Nanobody side chains at a loop-rich site on an SCP domain

A surface made mostly of loops poses a mixed chemical problem. Aromatic rings and prolines offer nonpolar contact, but they lie among charged side chains and backbone groups that need polar partners if water is displaced. The site here was such a surface, on an SCP domain-containing protein from Amniota, and the binder was a 112-residue nanobody. Every structure and every effect described below came from computational prediction rather than measurement.

Target sequence: MTGRFSTCALALLLFCCSSDSFDPSTLPDPRDPEFIKLCVETHNTLRSRVDPPASNMLWMSWDPDLAKTAKAWAKKCLFKHNIYLKERGKVHPKFAFAGENIWTGSASAFNVKGALSAWYSEVEFYDYDTNKCSRVCGHYTQVVWATSYKVGCAVHFCPTVQYISIRNAAHFICNYGPPGNYPVQPYKKGTACSECGGETCTMTMCRK

Starting nanobody: EVQLVESGGGLVQAGGSLRLSCVASGIDFRYAALAWYRQPPGNERDWVATILGGNTKYADSVKGRFTVSRDNAKNTLYLQMNSLEPEDTATYYCWDYVNRIWGQGTLVTVSS

Folding the sequences together gives this model.
Amino acid sequence: MTGRFSTCALALLLFCCSSDSFDPSTLPDPRDPEFIKLCVETHNTLRSRVDPPASNMLWMSWDPDLAKTAKAWAKKCLFKHNIYLKERGKVHPKFAFAGENIWTGSASAFNVKGALSAWYSEVEFYDYDTNKCSRVCGHYTQVVWATSYKVGCAVHFCPTVQYISIRNAAHFICNYGPPGNYPVQPYKKGTACSECGGETCTMTMCRK
Amino acid sequence: EVQLVESGGGLVQAGGSLRLSCVASGIDFRYAALAWYRQPPGNERDWVATILGGNTKYADSVKGRFTVSRDNAKNTLYLQMNSLEPEDTATYYCWDYVNRIWGQGTLVTVSS
Repeated sequence: MTGRFSTCALALLLFCCSSDSFDPSTLPDPRDPEFIKLCVETHNTLRSRVDPPASNMLWMSWDPDLAKTAKAWAKKCLFKHNIYLKERGKVHPKFAFAGENIWTGSASAFNVKGALSAWYSEVEFYDYDTNKCSRVCGHYTQVVWATSYKVGCAVHFCPTVQYISIRNAAHFICNYGPPGNYPVQPYKKGTACSECGGETCTMTMCRK
Repeated sequence: EVQLVESGGGLVQAGGSLRLSCVASGIDFRYAALAWYRQPPGNERDWVATILGGNTKYADSVKGRFTVSRDNAKNTLYLQMNSLEPEDTATYYCWDYVNRIWGQGTLVTVSS
């Protein structure tokens, strides 16, 4: 009974789109400093605002190897989780396994904040006290998973994406280390930074 | 290298108490996601309890009788088992969710 917990929650945004003229080169490269900054800052902003407040939320920082994993998988244009995440040591030199969130939508509608907001919006379905979800909520719980302190993201233009009906898509993936979404609350309720385990407190989060 | 080593199992009379230990090495114990499972003779492993970041959760069959705790200074996970009954007889395993590693187990036998 191991590794059974779902990271399959995916957000799809499909709106009216004149995608025939989309230039794929407008999507950011995962080594682009502005893309990296936006991914990291958006995650940490959301993590700093959890309700109830978190006593043990770690600051999330960039990991280039997780980003390489995200890009390699995004290039396959598959609306499913990376099968190699389940193979020990396959996707990262130090983390045995990694977590994953996927957002797929019209390429002209893509932006990092929008994708992260879509993932976070699943908090509407999440009940902290019971740790139960009325609908799929695994994107939210991974974003706010206190002990996931590394993230790497990538986006790829996919003319089509297998397993979903969409064209001219931005296929955006974030991978997380250590992975989250085990069968406990994503963070400990309590006063910010009150349980940092010896780490310093920066902007209401424990900085490893 | 990640290792989990359980100890503290043995023979105990019904109604008795026992404390199991799981010593972990090769991980940052402060941030570990850990659990106790048990395998009754001839049966599958059943989840008993989980601890992560001070959050604990228990199987209904052990609520109120078993308590999970941790000592970060000793890299040790504990399972305090009270009011033991013969159906608690099992090999008890420590599990690390993040590294997907089992310990070797420690046998608990509860006699009537």

Residues are numbered sequentially along each chain, not by an antibody scheme. Each replacement was made in the nanobody and compared with the best design so far, which at first was the starting sequence.

1. Tyr31Phe removed a hydroxyl from CDR1. The tyrosine lay against the target's Leu58, Thr147 and Lys208 and hydrogen-bonded to its Glu199. Introducing Tyr31Phe left predicted affinity about the same, and Tyr31 stayed. Phenylalanine kept the packing but lost the hydrogen bond, while the binder's Arg30 picked up contact with target Gly197. The hydroxyl seemed to add little, perhaps because a hydrogen bond near solvent largely replaces one made with water.

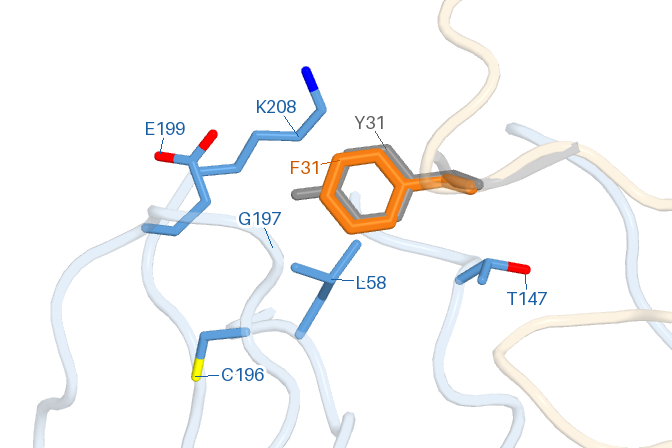
Tyr31Phe beside target Leu58, Thr147, Glu199 and Lys208, with the old side chain gray, the new one orange and target residues blue. These views use one predicted model apiece and draw its polar contacts as dashes; the description keeps to bonds found in a majority of the models.

2. Tyr97Asp put a short acid in CDR3, where the tyrosine rested against the target's Tyr182 and Pro183. The predicted effect on binding was severely detrimental, and the replacement was dropped. The complex could no longer be modelled with confidence, so there were no new contacts to read. A small carboxylate was probably a poor substitute for a broad ring against an aromatic residue and a proline.

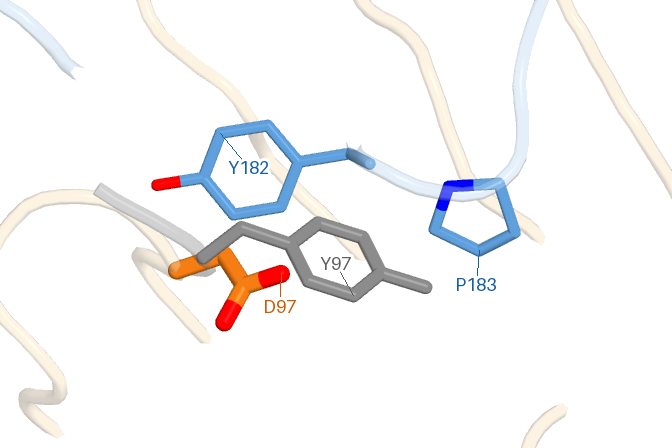
Tyr97Asp with target Tyr182 and Pro183.

3. Arg100Phe exchanged a CDR3 cation for an aromatic ring. Arg100 touched the target's Phe97, and its backbone hydrogen-bonded to target Arg88. The call for Arg100Phe was that predicted binding went sharply down, so arginine remained. No reliable binding arrangement emerged. Phenylalanine could in principle make the same backbone bond, which suggested that arginine's reach, charge or influence on the loop mattered.

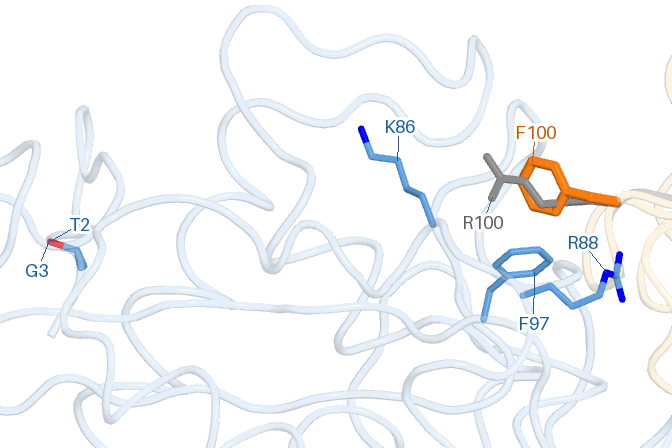
Arg100Phe with target Lys86, Arg88 and Phe97.

4. Leu52His placed a polar ring in CDR2, where leucine made nonpolar contact with the target's Trp145 and Val184. Introducing Leu52His greatly raised predicted affinity, and this became the best design so far. Histidine kept both contacts and added hydrogen bonds to target Thr147 and the backbone of Gln185. The likely reason was that this spot combined nonpolar surface with polar groups that leucine could not satisfy, whereas an imidazole could serve both.

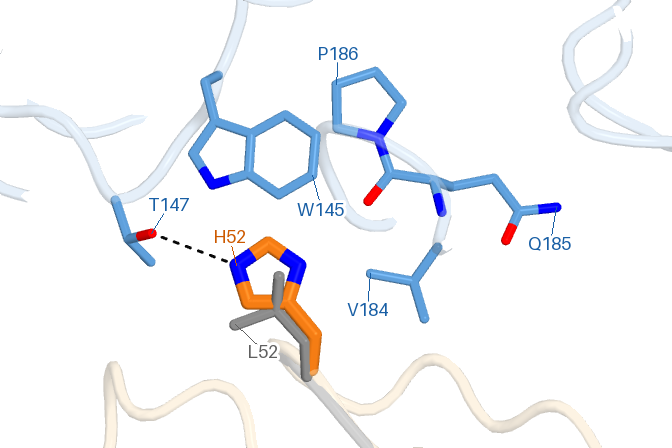
Leu52His among target Trp145, Thr147, Val184 and Gln185.

5. Arg30Phe was tried in CDR1 of the His52 design, in which Arg30 hydrogen-bonded to the backbone of target Gly197. The computed effect on binding was neutral, and arginine was retained. Phenylalanine lay against the target's Cys196 and Gly197 instead. Either the new packing made up for the lost polar contact, or neither contributed much.

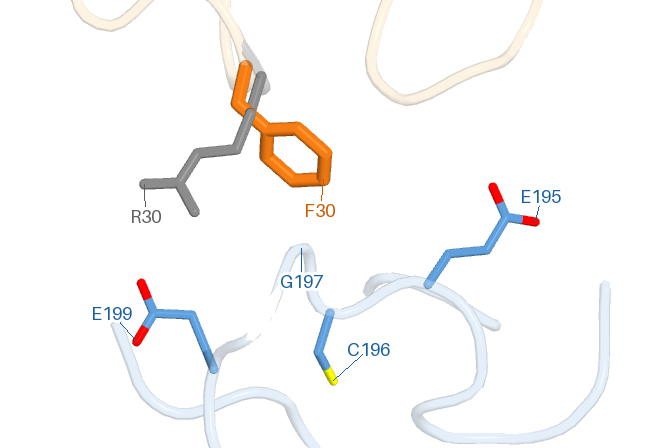
Arg30Phe near target Cys196, Gly197 and Glu199.

6. His52Tyr enlarged the ring that touched the target's Trp145 and Val184 and hydrogen-bonded to Thr147 and the Gln185 backbone. Predicted binding went down, and histidine kept its place. Tyrosine contacted target Trp145, Thr147, Tyr182 and Val184. It also hydrogen-bonded to Trp145, Thr147 and the Pro186 backbone, but no longer to Gln185. Such extensive contacts did not explain the decline, although the longer side chain may have fitted less comfortably.

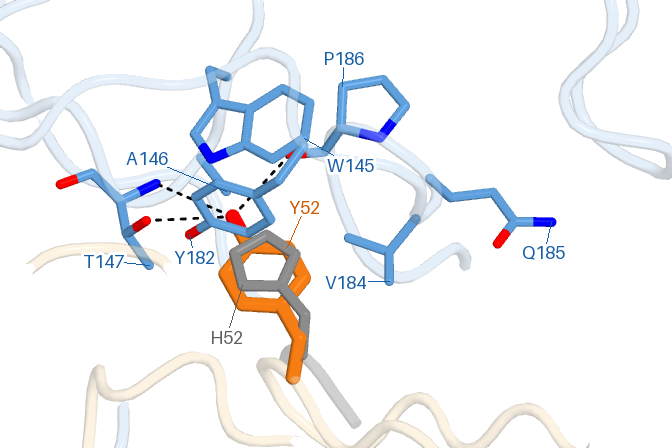
His52Tyr among target Trp145, Thr147, Tyr182, Val184, Gln185 and Pro186.

7. Val98Leu lengthened a CDR3 side chain that sat against the target's Pro178 and Tyr182. Introducing Val98Leu lowered predicted affinity by a large margin, and it was discarded. Leucine kept both neighbors and also reached target Pro179. Its nonpolar chemistry suited those residues, so size or shape was the more likely problem. A rigid pair of prolines may have left little room for extra bulk.

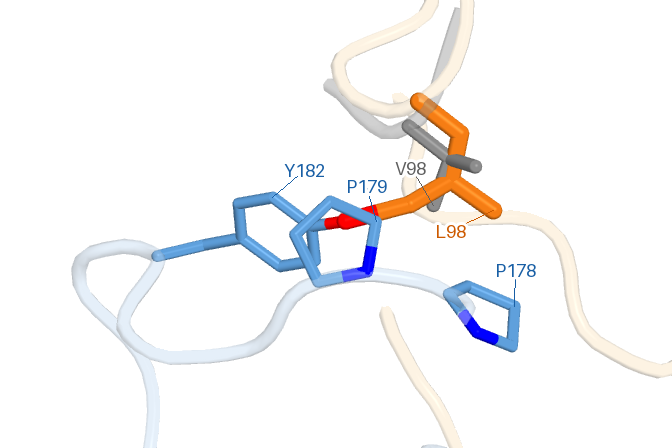
Val98Leu against target Pro178, Pro179 and Tyr182.

8. Asn55Gln extended a CDR2 amide by one methylene. The asparagine hydrogen-bonded to the backbone of target Tyr187 and touched Lys188. The modelled effect on binding was neutral, so Asn55 stayed. Glutamine still met Lys188 but hydrogen-bonded to target Tyr128 instead. Elsewhere, the binder's His52 gained contact with target Tyr182 and lost its bond to Thr147, while binder Tyr31 lost contact with target Lys208. These exchanges appeared roughly to cancel.

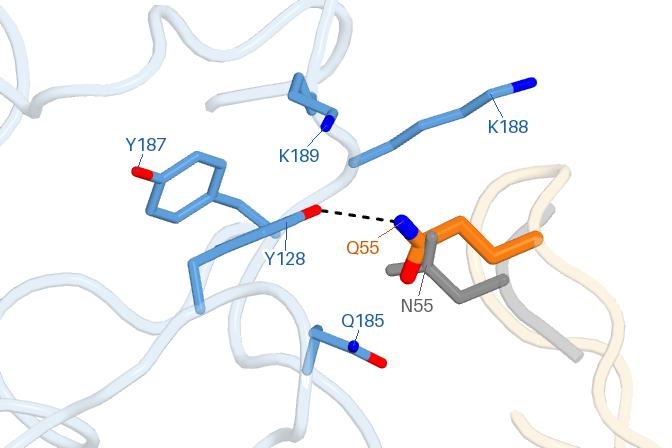
Asn55Gln near target Tyr128, Tyr187 and Lys188.

9. Tyr97Gln put a neutral amide in place of the ring. In the best design so far, Tyr97 lay against the target's Tyr182 and Pro183 and made a backbone hydrogen bond to Tyr182. The prediction was that binding went down, and tyrosine was kept. Glutamine touched only Tyr182, and the binder's Val98 lost contact with target Pro178. Together with the aspartate result, this suggested that the ring helped seat CDR3, and that losing it was costly even without adding a charge.

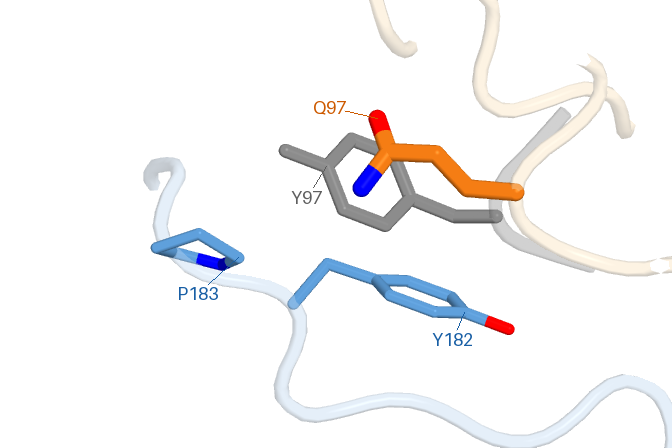
Tyr97Gln with target Tyr182 and Pro183.

10. Tyr31Asp replaced the CDR1 residue that contacted the target's Leu58, Thr147 and Lys208 and hydrogen-bonded to Glu199. Introducing Tyr31Asp lowered predicted affinity, and it was not carried forward. Aspartate still touched Thr147 and formed a salt bridge with Lys208, but it lost Leu58 and Glu199. Since phenylalanine had been tolerated, the ring's packing was probably worth more than this new ion pair.

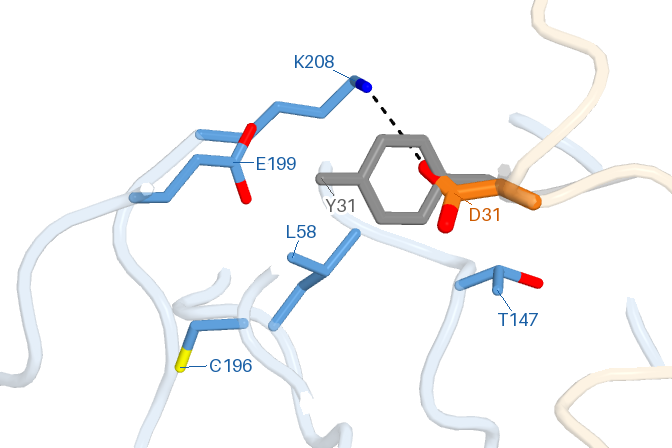
Tyr31Asp beside target Leu58, Thr147, Glu199 and Lys208.

11. Val98Ala trimmed the CDR3 side chain that met the target's Pro178 and Tyr182. The predicted effect on binding was favorable, and the design carrying Leu52His + Val98Ala became the best design so far. Alanine only grazed target Ala96, Phe97, Pro178 and Tyr182, so added contact did not account for the gain. Alanine outperformed valine, which had outperformed leucine, an order suggesting that a small residue let the loop settle more easily.

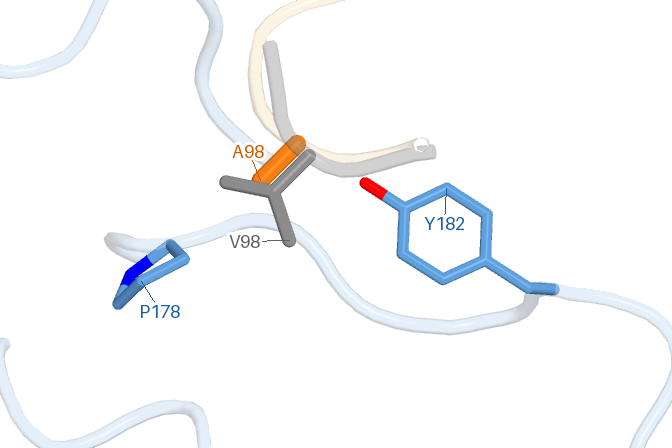
Val98Ala with target Pro178 and Tyr182.

12. Gly54Ser added a side chain to CDR2, where glycine made only slight contact with the target's Lys188. Predicted binding went down, so glycine remained. Serine lay against Lys188 and hydrogen-bonded to target Glu195, and the binder's Asn55 also gained contact with Lys188. Nothing in those contacts explained the loss. One possibility was that this turn needed backbone angles that glycine adopts more readily.

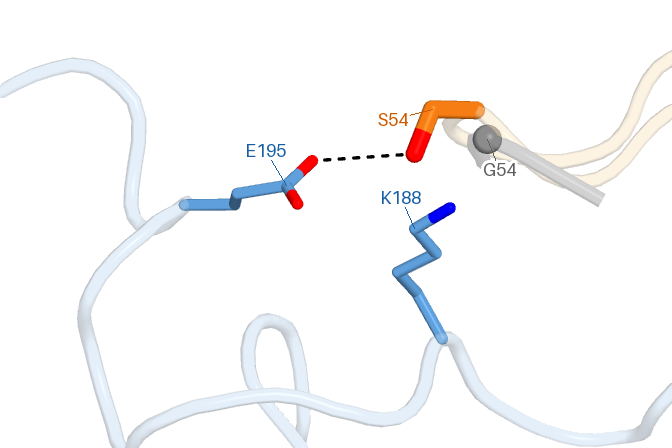
Gly54Ser near target Lys188 and Glu195.

13. Arg30Phe was tried again, now with Ala98 present. In this background Arg30 touched the target's Gly197 and formed a salt bridge with Glu199. Introducing Arg30Phe left predicted affinity essentially unchanged, and arginine stayed. Phenylalanine again settled against target Cys196 and Gly197. Giving up the salt bridge carried no clear net cost, which suggested a tolerant position at the edge of the interface.

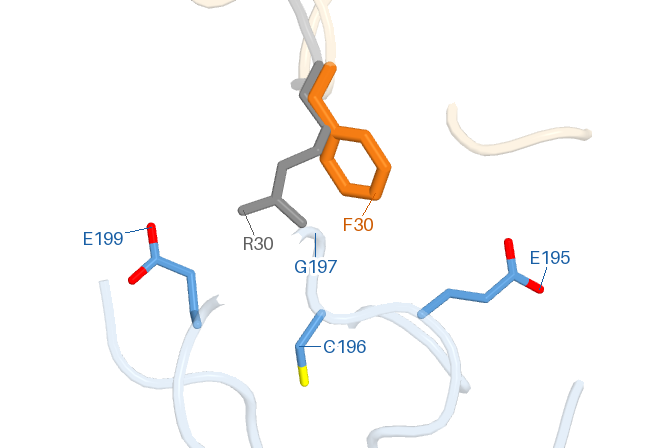
Arg30Phe near target Cys196, Gly197 and Glu199.

14. Gly53Ala added a methyl group to a CDR2 residue that only brushed the target's Asn56. The computed effect on binding was neutral, and the replacement was not kept. The alanine backbone hydrogen-bonded to Asn56, while the binder's His52 lost its packing against target Thr147. There seemed to be room for a methyl here, with the local gain and loss perhaps offsetting each other.

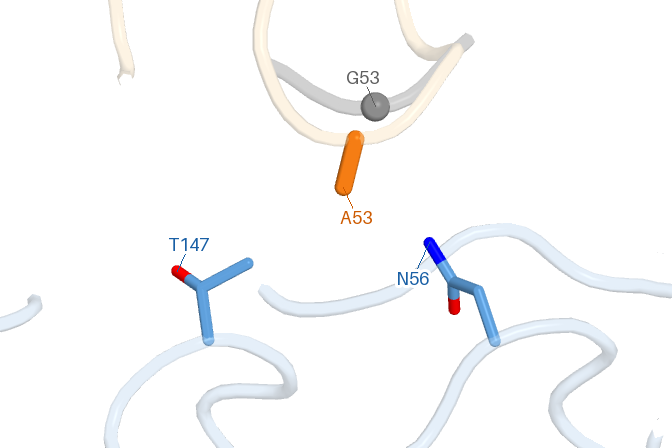
Gly53Ala with target Asn56 and Thr147.

15. His52Met exchanged the imidazole for a flexible thioether. By this stage His52 contacted the target's Trp145, Thr147, Val184 and Pro186, and hydrogen-bonded to Trp145, Thr147 and the Gln185 backbone. The call was that predicted binding fell steeply, and histidine was retained. Methionine touched only Trp145 and Val184, as leucine had. Nearby, binder Gly53 gained a backbone hydrogen bond to target Asn56, and binder Asn55 met target Lys188. These evidently did not compensate, supporting the idea that position 52 needed well-placed polar atoms.

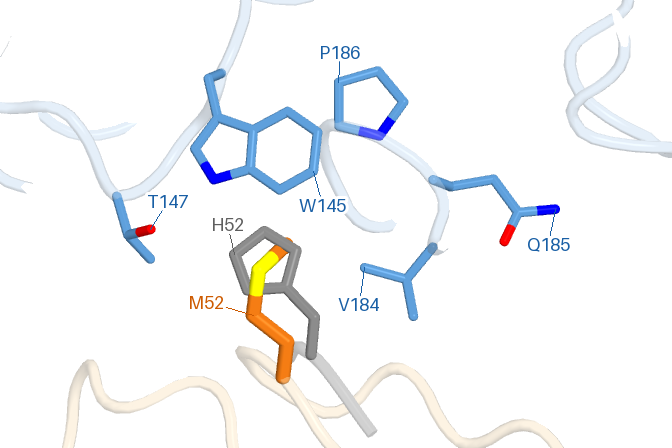
His52Met among target Trp145, Thr147, Val184, Gln185 and Pro186.

16. Asn55Tyr put a large ring where asparagine touched the target's Gln185 and hydrogen-bonded to the Tyr187 backbone. Introducing Asn55Tyr greatly lowered predicted affinity, and it was rejected. Tyrosine lay against target Val184 and Gln185 and hydrogen-bonded to Gln185. The binder's His52 lost its bond to the Gln185 backbone, and binder Arg30 came close to the like-charged target Lys208. Glutamine had given up the Tyr187 bond without penalty, so disturbance of His52 by the bulky ring was a likelier cause.

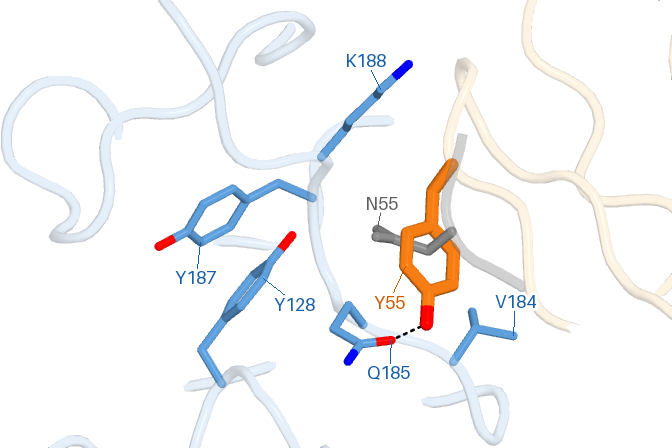
Asn55Tyr near target Val184, Gln185, Tyr187 and Lys188.

17. Ala33Tyr greatly enlarged a CDR1 residue whose methyl rested against the target's Tyr182. The predicted effect on binding was strongly detrimental, and alanine stayed. The modelled complex was too uncertain to assign contacts. Since a methyl already reached the target, a whole phenol ring probably could not fit in the same space.

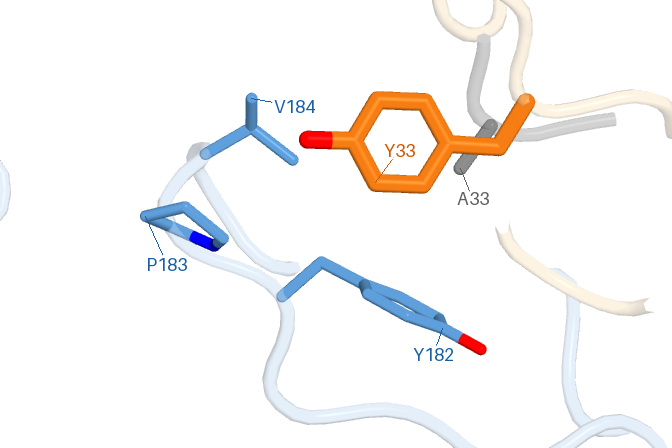
Ala33Tyr with target Tyr182, Pro183 and Val184.

The best design overall carried Leu52His + Val98Ala. It was predicted to bind far better than the starting nanobody, with a confidently modelled interface. The histidine brought the large step, and the alanine added a further gain.

Final nanobody: EVQLVESGGGLVQAGGSLRLSCVASGIDFRYAALAWYRQPPGNERDWVATIHGGNTKYADSVKGRFTVSRDNAKNTLYLQMNSLEPEDTATYYCWDYANRIWGQGTLVTVSS

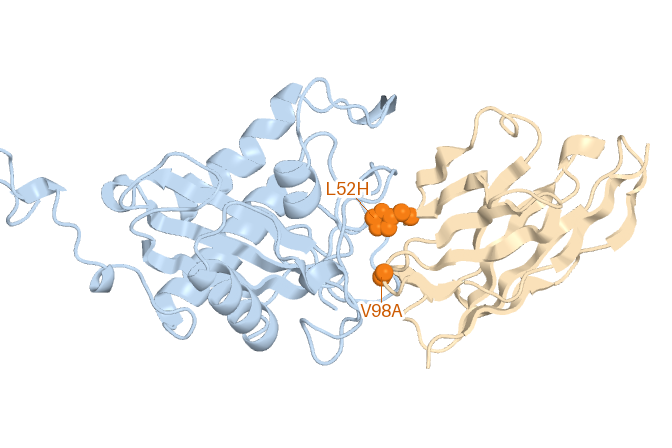
The final complex, with the target pale blue, the binder pale orange and the side chains changed by Leu52His + Val98Ala shown as orange spheres.

For this target, the predictions favored a compact polar ring at binder position 52, where histidine could lie against the target's Trp145 and Val184 while hydrogen-bonding to Trp145, Thr147 and the Gln185 backbone. They favored aromatic rings at two other binder positions: tyrosine at 97, against target Tyr182 and Pro183, and tyrosine or phenylalanine at 31, against target Leu58, Thr147 and Lys208. Binder Arg100, beside target Arg88 and Phe97, also appeared important, although only one alternative was tried.

Around those residues, the predictions favored modest side chains in the binder: alanine at 33 and 98, glycine at 54, and either amide at 55. Position 30 accepted arginine or phenylalanine, and position 53 glycine or alanine. The changes to avoid were added bulk at 33, 55 or 98, serine at 54, leucine, methionine or tyrosine at 52, phenylalanine at 100, and trading the ring at 31 or 97 for a smaller polar group. Extra contacts often came with weaker predicted binding, so this site appeared to reward a side chain that fitted its space more than one that simply touched more of the target.